The target is a bacterial SWIM zinc finger family protein, or possibly one domain of it: MPAFTPEQIASLAPDAASLKAANGLTNPGKWPLLHASEQALWGHCQGSGKTPYQTAVELHEPAFKCTCPSRKFPCKHGLALLLLHAQRSELFTPAEAPD

The starting binder is a nanobody of 124 residues: QVQLVESGGGLVQPGGSLRLSCAASGFTSSINFMAWFRQAPGKEREGVSWLRVSDGGTTYVDSVKDRFTISRHNANNTVYLQMNMLKPEDTAIYYCAASNREWFGRGARRYDYWGQGTQVTVSS

Here is the predicted structure of the unmutated complex.
């Protein structure tokens, strides 16, 4: 599947603050788990609580799901998965996304 | 027997306002997203605004931000699109759409339920 460009990812953000926050989450240390398939990305992102947020992106005509409480959608975590995959795809291990 | 029925379209001068309504009925499962799409003559249907039902969150395409507001009244199961500062390029058929999918997407293929559309014409 074609990778998203930074401009495409920026256009998906609900606002500039969400995009800025997503860029701040591209540190791999924030992500205990990163997986990719041809159709999807998913991972766990360490938040402020004990349980990491589970987030996923379906890559074709992208669709987003995340366990975080944010009222914004797509949330910063989904945007960050796209950014991180575009920058560091080698960090994503092959796996089918869980439902 | 899910039905979405739009109303409130019409002819308005540039700078004017319209409020579209979408009455939803017949749902047997939770609807997770509601949306407004539009289609101008000769163009593809494009998303305009989206509402997540669980928390009332909203998002908009850039061209309508600060002019359009999507809202929903739980009591009457109706979704609205308030359109202010209308421009000739807003002329289109406006469609209400709904999805019971858990994943948010902006594209029309992510929406399984559609109204018949209501015409909005912005012309002097």

Numbering runs sequentially along each chain, not by an antibody scheme. The binder's CDR3 loop lies against the target's strand residues Ala56 to Glu58 and Ala63 to Lys65, and the turn between them. CDR2, with Phe33 of CDR1, meets the target loop carrying Ser70, Arg71 and Phe73. Every structure and every effect on binding described here is computed, not measured. Each mutant is built on the best design so far, called the baseline.

## Mutant 1: Arg110Tyr

Arg110, in CDR3, forms a salt bridge with target Glu58, hydrogen-bonds to the backbone of His60 and Glu61, and rests on Ala63. The Arg110Tyr mutant is predicted to bind more weakly than the baseline and is dropped. Tyrosine hydrogen-bonds to Glu58 and lies against Glu61 and Ala63, which apparently does not repay the lost salt bridge and backbone bonds.

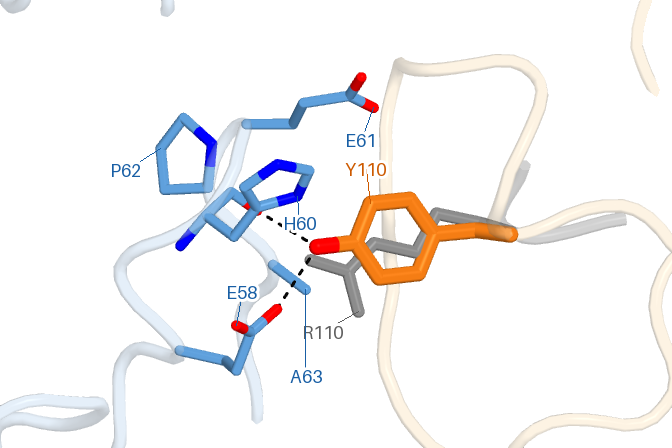
Arg110Tyr beside target Glu58 and His60 to Ala63, with the old side chain in gray, the new one in orange and target residues in blue. Throughout, dashed lines are the polar contacts of just the one model drawn; only those that persist from model to model count as bonds in the text.

## Mutant 2: Glu102Lys

Glu102 of CDR3 makes a salt bridge with target Lys65. When Glu102Lys is modeled, the complex is about as stable as before, so the baseline stands. The new lysine hardly reaches Lys65, suggesting that the salt bridge contributes little.

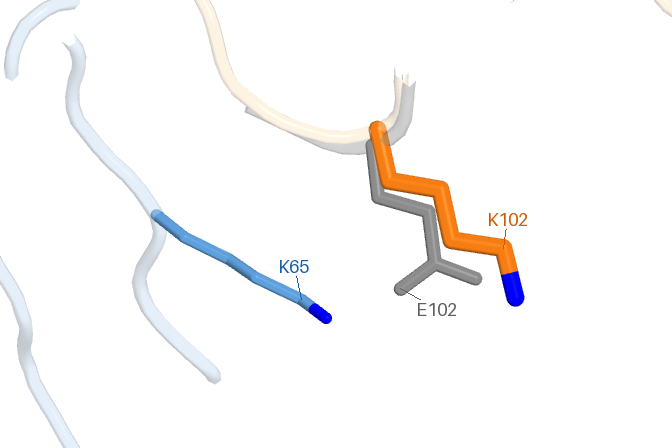
Glu102Lys beside target Lys65.

## Mutant 3: Asp55Glu

In CDR2, Asp55 lies against target Arg71 and hydrogen-bonds to it through its own backbone. Carrying Asp55Glu, the binder is impaired in predicted binding, and aspartate stays. The backbone bond survives, but the packing goes, as does binder Arg52's bond to the Arg71 backbone. The charge is unchanged, so the extra length probably spoils the fit.

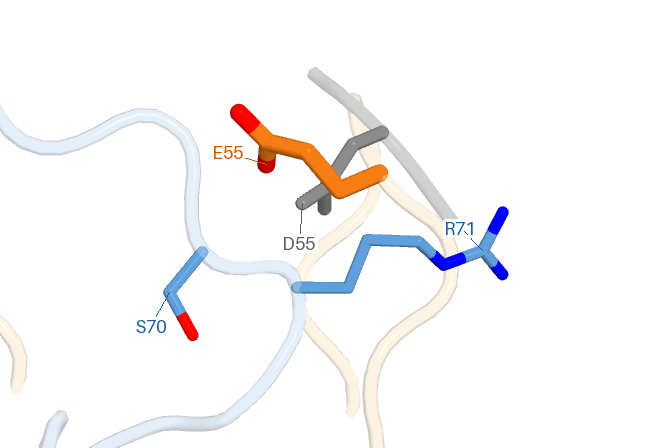
Asp55Glu with target Ser70 and Arg71.

## Mutant 4: Arg109Glu

Arg109 of CDR3 rests against target Glu61. Predicted binding of the Arg109Glu mutant is on par with the baseline, which is retained. Glutamate gains a hydrogen bond to target His60 but sits near the like charge of Glu61, and binder Phe33 loses contact with target Phe73. These effects may cancel.

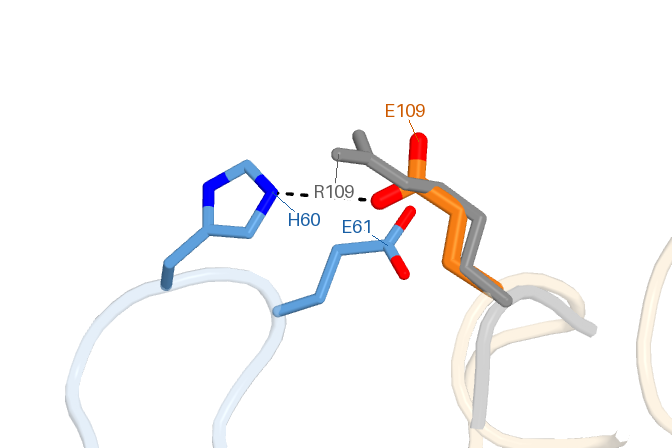
Arg109Glu with target His60 and Glu61.

## Mutant 5: Phe104Tyr

Phe104 of CDR3 pairs its backbone with that of target Phe64 and sets its ring against Phe73 and Pro74. When Phe104Tyr is modeled, the complex is stabilized, and this becomes the baseline. Tyrosine keeps those contacts and also packs against Phe64, probably filling the site more fully. Elsewhere, binder Arg106 trades its bond to target Ser11 for a backbone pairing with Pro62, binder Asp62 meets Ser11, and binder Arg110 releases the target backbone.

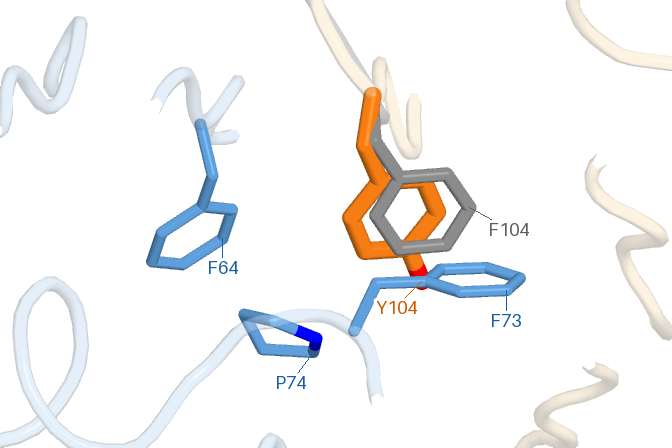
Phe104Tyr among target Phe64, Phe73 and Pro74.

## Mutant 6: Thr58Pro

Thr58 of CDR2 only grazes target Phe73. With Thr58Pro, predicted binding is severely impaired, and the change is discarded. Proline grazes Phe73 too, but binder Trp50 loses its packing there, and binder Tyr104 and Asp62 lose theirs on target Phe64 and Ser11. Proline restricts the backbone and lacks an amide hydrogen, so it may distort the segment that positions other residues.

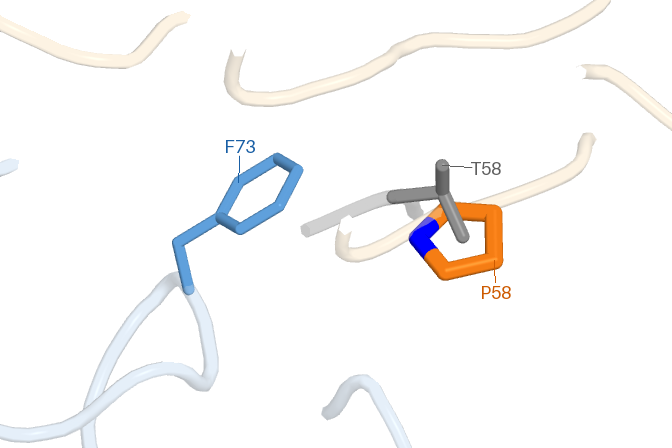
Thr58Pro near target Phe73.

## Mutant 7: Arg52Tyr/Arg109Lys

Arg52 of CDR2 hydrogen-bonds to the backbone of target Ser70 and Arg71 and lies on Phe73, while binder Arg109 now contacts target His60 and Glu61. The Arg52Tyr/Arg109Lys mutant is predicted to bind far more weakly than the baseline and is set aside. No reliable placement of the binder emerges, so there are no new contacts to read. Losing Arg52's hydrogen bonds is a plausible cause, but the two changes cannot be separated.

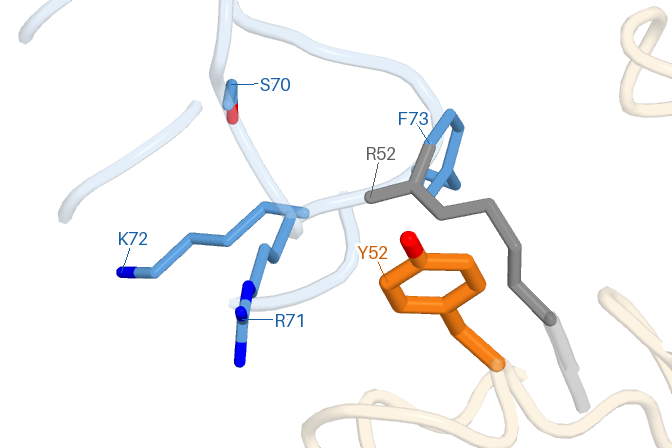
Arg52Tyr with target Ser70, Arg71, Lys72 and Phe73.

## Mutant 8: Gly57Gln

Gly57 of CDR2 sits just within reach of target Arg71 and Phe73. When Gly57Gln is modeled, the complex is greatly destabilized, so glycine remains. The binder's position is too uncertain for contacts to explain this, though a long side chain may simply not fit here.

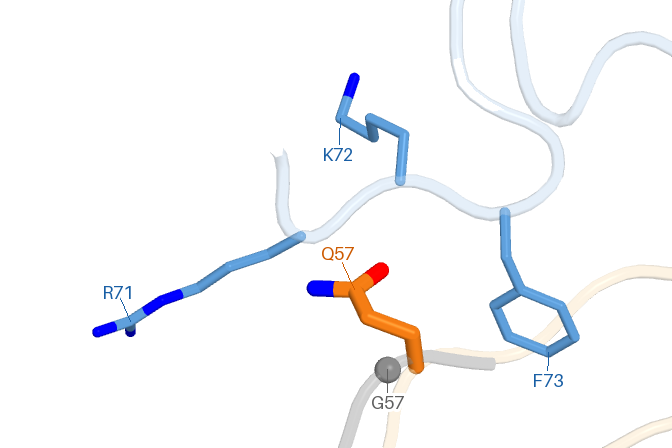
Gly57Gln with target Arg71, Lys72 and Phe73.

## Mutant 9: Gly105Ser

Gly105 of CDR3 brushes target Pro62 and Ala63. Carrying Gly105Ser, the binder is improved in predicted binding, and the change joins Phe104Tyr in the baseline. Serine hydrogen-bonds to target Glu61, as does the backbone of binder Gly107, while binder Arg109 leaves target His60. A small hydrogen-bond donor seems well suited to this acidic turn.

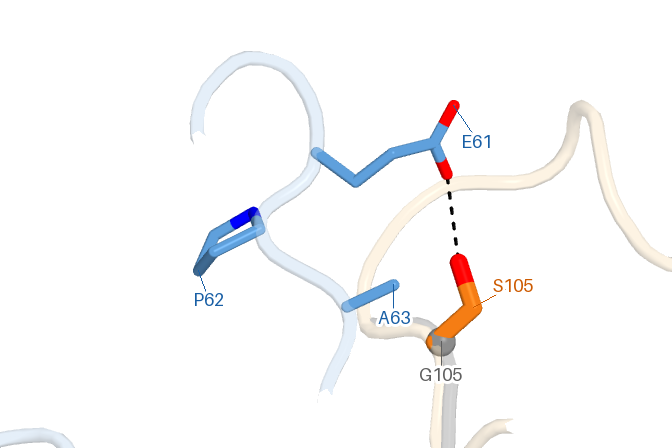
Gly105Ser beside target Glu61, Pro62 and Ala63.

## Mutant 10: Trp103Asp

Trp103 of CDR3 spreads across target Ala56 to Glu58 and Ala63 to Lys65. Predicted binding of the Trp103Asp mutant is far weaker than that of the baseline, and tryptophan stays. Aspartate keeps only the Ala63 contact and brings a negative charge close to Glu58. Binder Ser105 and Arg106 also lose their bonds to the target's turn. Lost packing and charge repulsion probably both contribute.

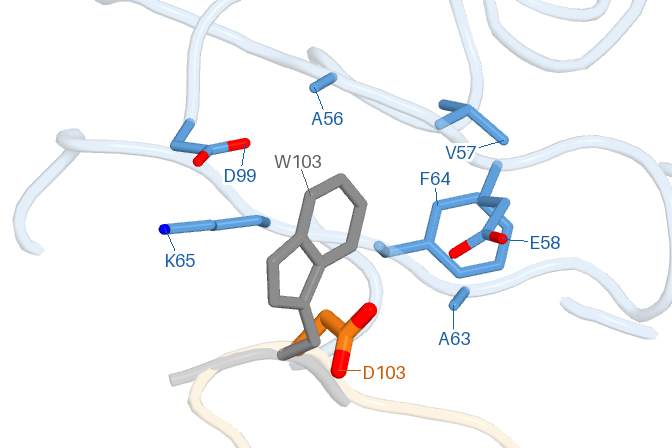
Trp103Asp with target Ala56 to Glu58, Ala63 to Lys65, and Asp99.

## Mutant 11: Ser99Thr

Ser99 of CDR3 has no lasting contact with the target. When Ser99Thr is modeled, stability is essentially unaffected, and the change is not kept. Threonine makes no steady contact either, which may be why it matters little. At target Glu61, packing by binder Arg109 replaces the bond from Gly107.

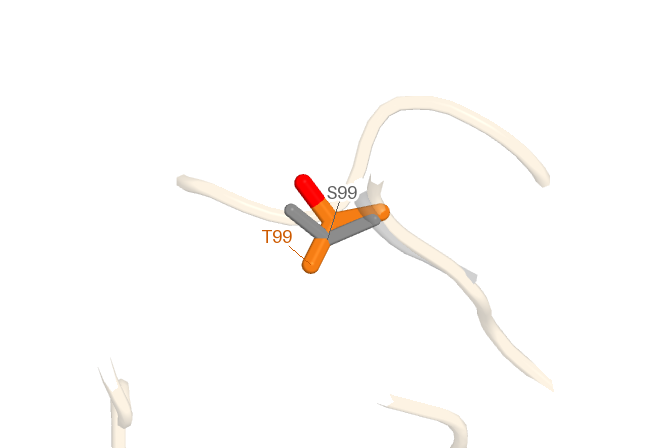
Ser99Thr, with no target residue near enough to draw.

## Mutant 12: Gly57Ala

Binder Gly57 still lies at the edge of target Arg71 and Phe73. With Gly57Ala, predicted binding is about unchanged, and the baseline holds. The methyl group settles against Phe73, and binder Arg109 gains a salt bridge to target Glu61, but binder Arg52 loses its bond to Arg71. Taken with Gly57Gln, this suggests room for a small side chain only.

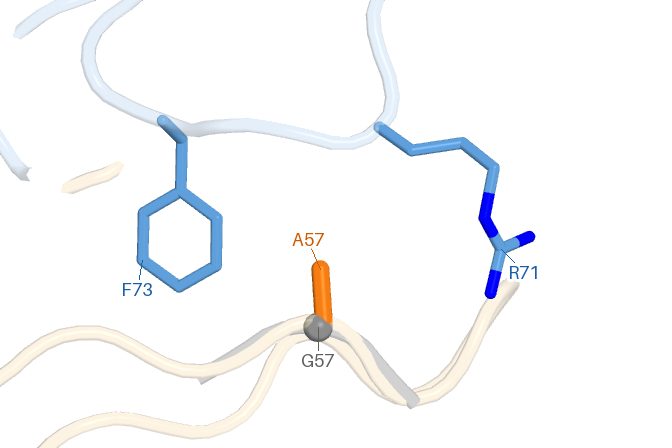
Gly57Ala with target Arg71 and Phe73.

## Mutant 13: Arg52Leu

Binder Arg52 holds the backbone of target Ser70 and Arg71 while leaning on Phe73. The Arg52Leu mutant is predicted to bind more weakly than the baseline and is dropped. Leucine packs against Arg71 and Phe73, but its side chain cannot hydrogen-bond. New contacts elsewhere, including a salt bridge from binder Asp55 to Arg71, apparently fail to compensate.

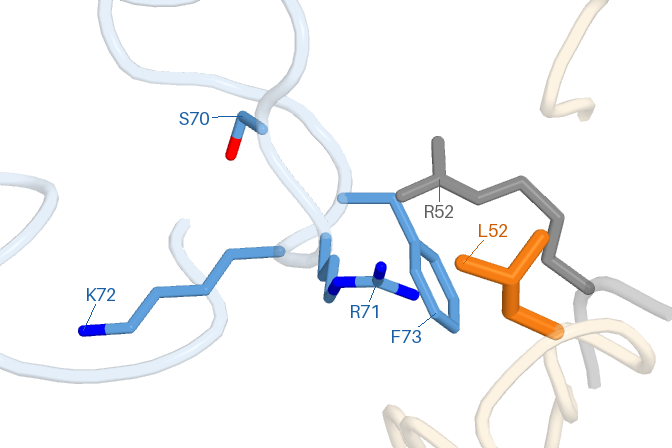
Arg52Leu against target Ser70 to Phe73.

## Mutant 14: Ala108Glu/Arg110Tyr

In CDR3, Ala108 skims target Glu61, and Arg110 retains its salt bridge to target Glu58 and its contact with Ala63. When Ala108Glu/Arg110Tyr is modeled, the complex is stabilized, and both changes enter the baseline. Glu108 scarcely meets Glu61, Tyr110 lies against Glu61 and Ala63, and binder Asp62 gains a hydrogen bond to target Ser11.

Arg110Tyr alone was unfavorable in the starting design. It may cost less now that arginine no longer bonds to the target backbone, or Glu108 may help in a way the contacts do not show. Neither change can be credited alone.

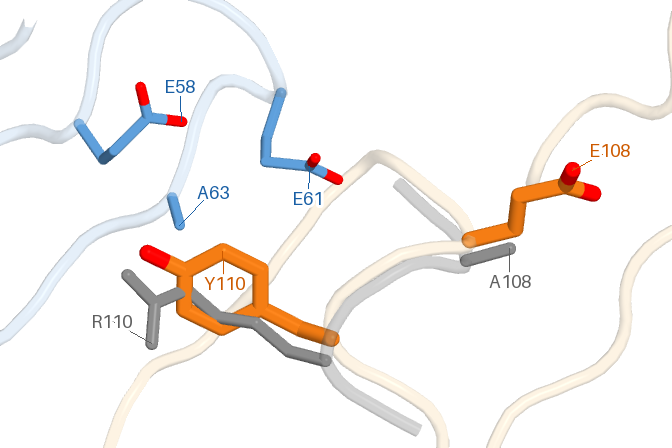
Ala108Glu/Arg110Tyr with target Glu58, Glu61 and Ala63.

## Mutant 15: Tyr104Met

Binder Tyr104 nestles among target Phe64, Phe73 and Pro74. Carrying Tyr104Met, the binder is greatly impaired in predicted binding, so tyrosine is retained. Methionine preserves the backbone pairing and touches Phe73 and Pro74, but no longer packs against Phe64. Binder Phe33 loses its packing on Phe73, and binder Thr59 its hydrogen bond there. An aromatic ring probably helps organize this whole cluster in a way a flexible chain cannot.

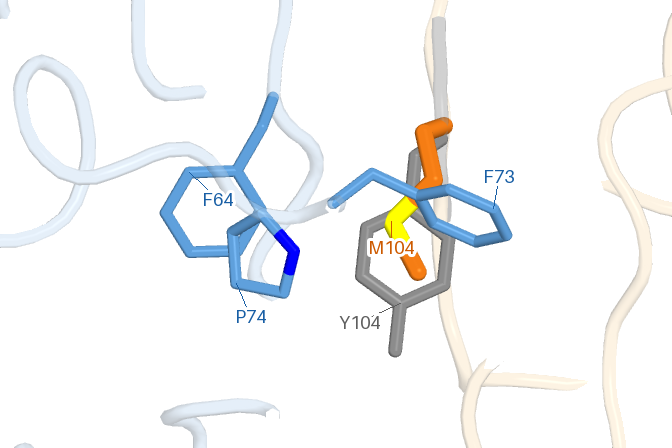
Tyr104Met among target Phe64, Phe73 and Pro74.

## Mutant 16: Trp103Gln

Binder Trp103 still covers the target strands around Val57 and Phe64. The Trp103Gln mutant has weaker predicted binding than the baseline and is not kept. Glutamine hydrogen-bonds to target Glu58 but packs only against Ala63, and binder Ser105 and Arg106 again lose their original bonds to the turn. Since a neutral replacement also falls short, the broad ring itself seems to matter.

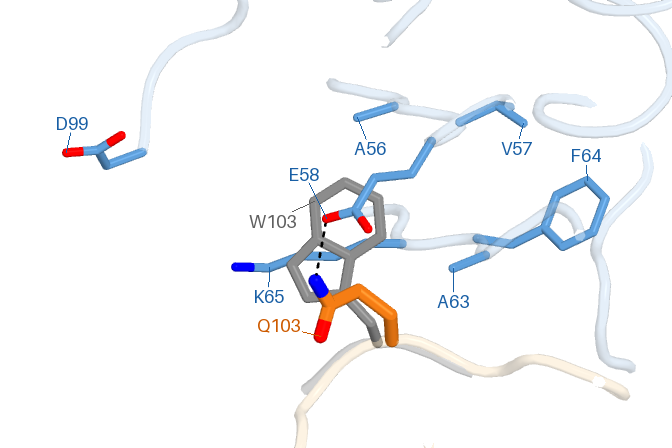
Trp103Gln with target Ala56 to Glu58, Ala63 to Lys65, and Asp99.

## The final design and what the target wants

The best design is mutant 14, which carries Phe104Tyr/Gly105Ser/Ala108Glu/Arg110Tyr. It is predicted to bind far better than the start, and its interface is modeled with confidence.

Its sequence is: QVQLVESGGGLVQPGGSLRLSCAASGFTSSINFMAWFRQAPGKEREGVSWLRVSDGGTTYVDSVKDRFTISRHNANNTVYLQMNMLKPEDTAIYYCAASNREWYSRGERYYDYWGQGTQVTVSS

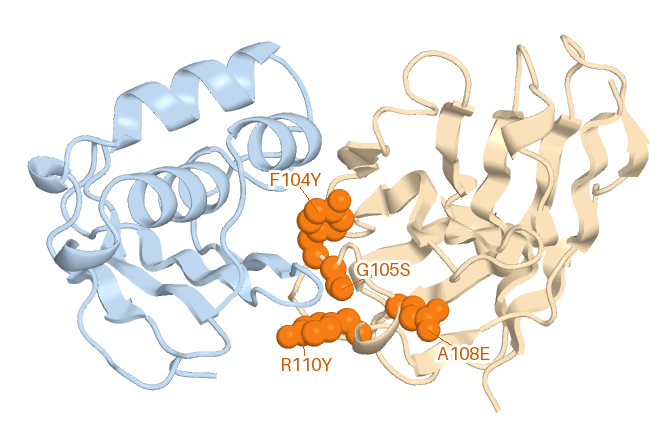
The whole final complex, with the target in pale blue, the binder in pale orange and the side chains that differ from the start as orange spheres.

The predictions favor an aromatic core in CDR3, with tryptophan at 103 spanning the target strands and tyrosine at 104 fitting among target Phe64, Phe73 and Pro74. They favor serine at 105 as a donor to target Glu61. Glu108 and Tyr110 are supported only as a pair, alongside Tyr104 and Ser105. In CDR2, they favor arginine at 52 to bond with the target loop's backbone, the short aspartate at 55, and glycine or alanine at 57.

Reversing the charge at binder position 102 or 109 makes little predicted difference. The changes to avoid, by these predictions, are smaller polar residues at 103, methionine at 104, leucine at 52, a longer acid at 55, bulk at 57 and proline at 58. Positions 57 and 58 show that a residue can matter greatly while hardly touching the target.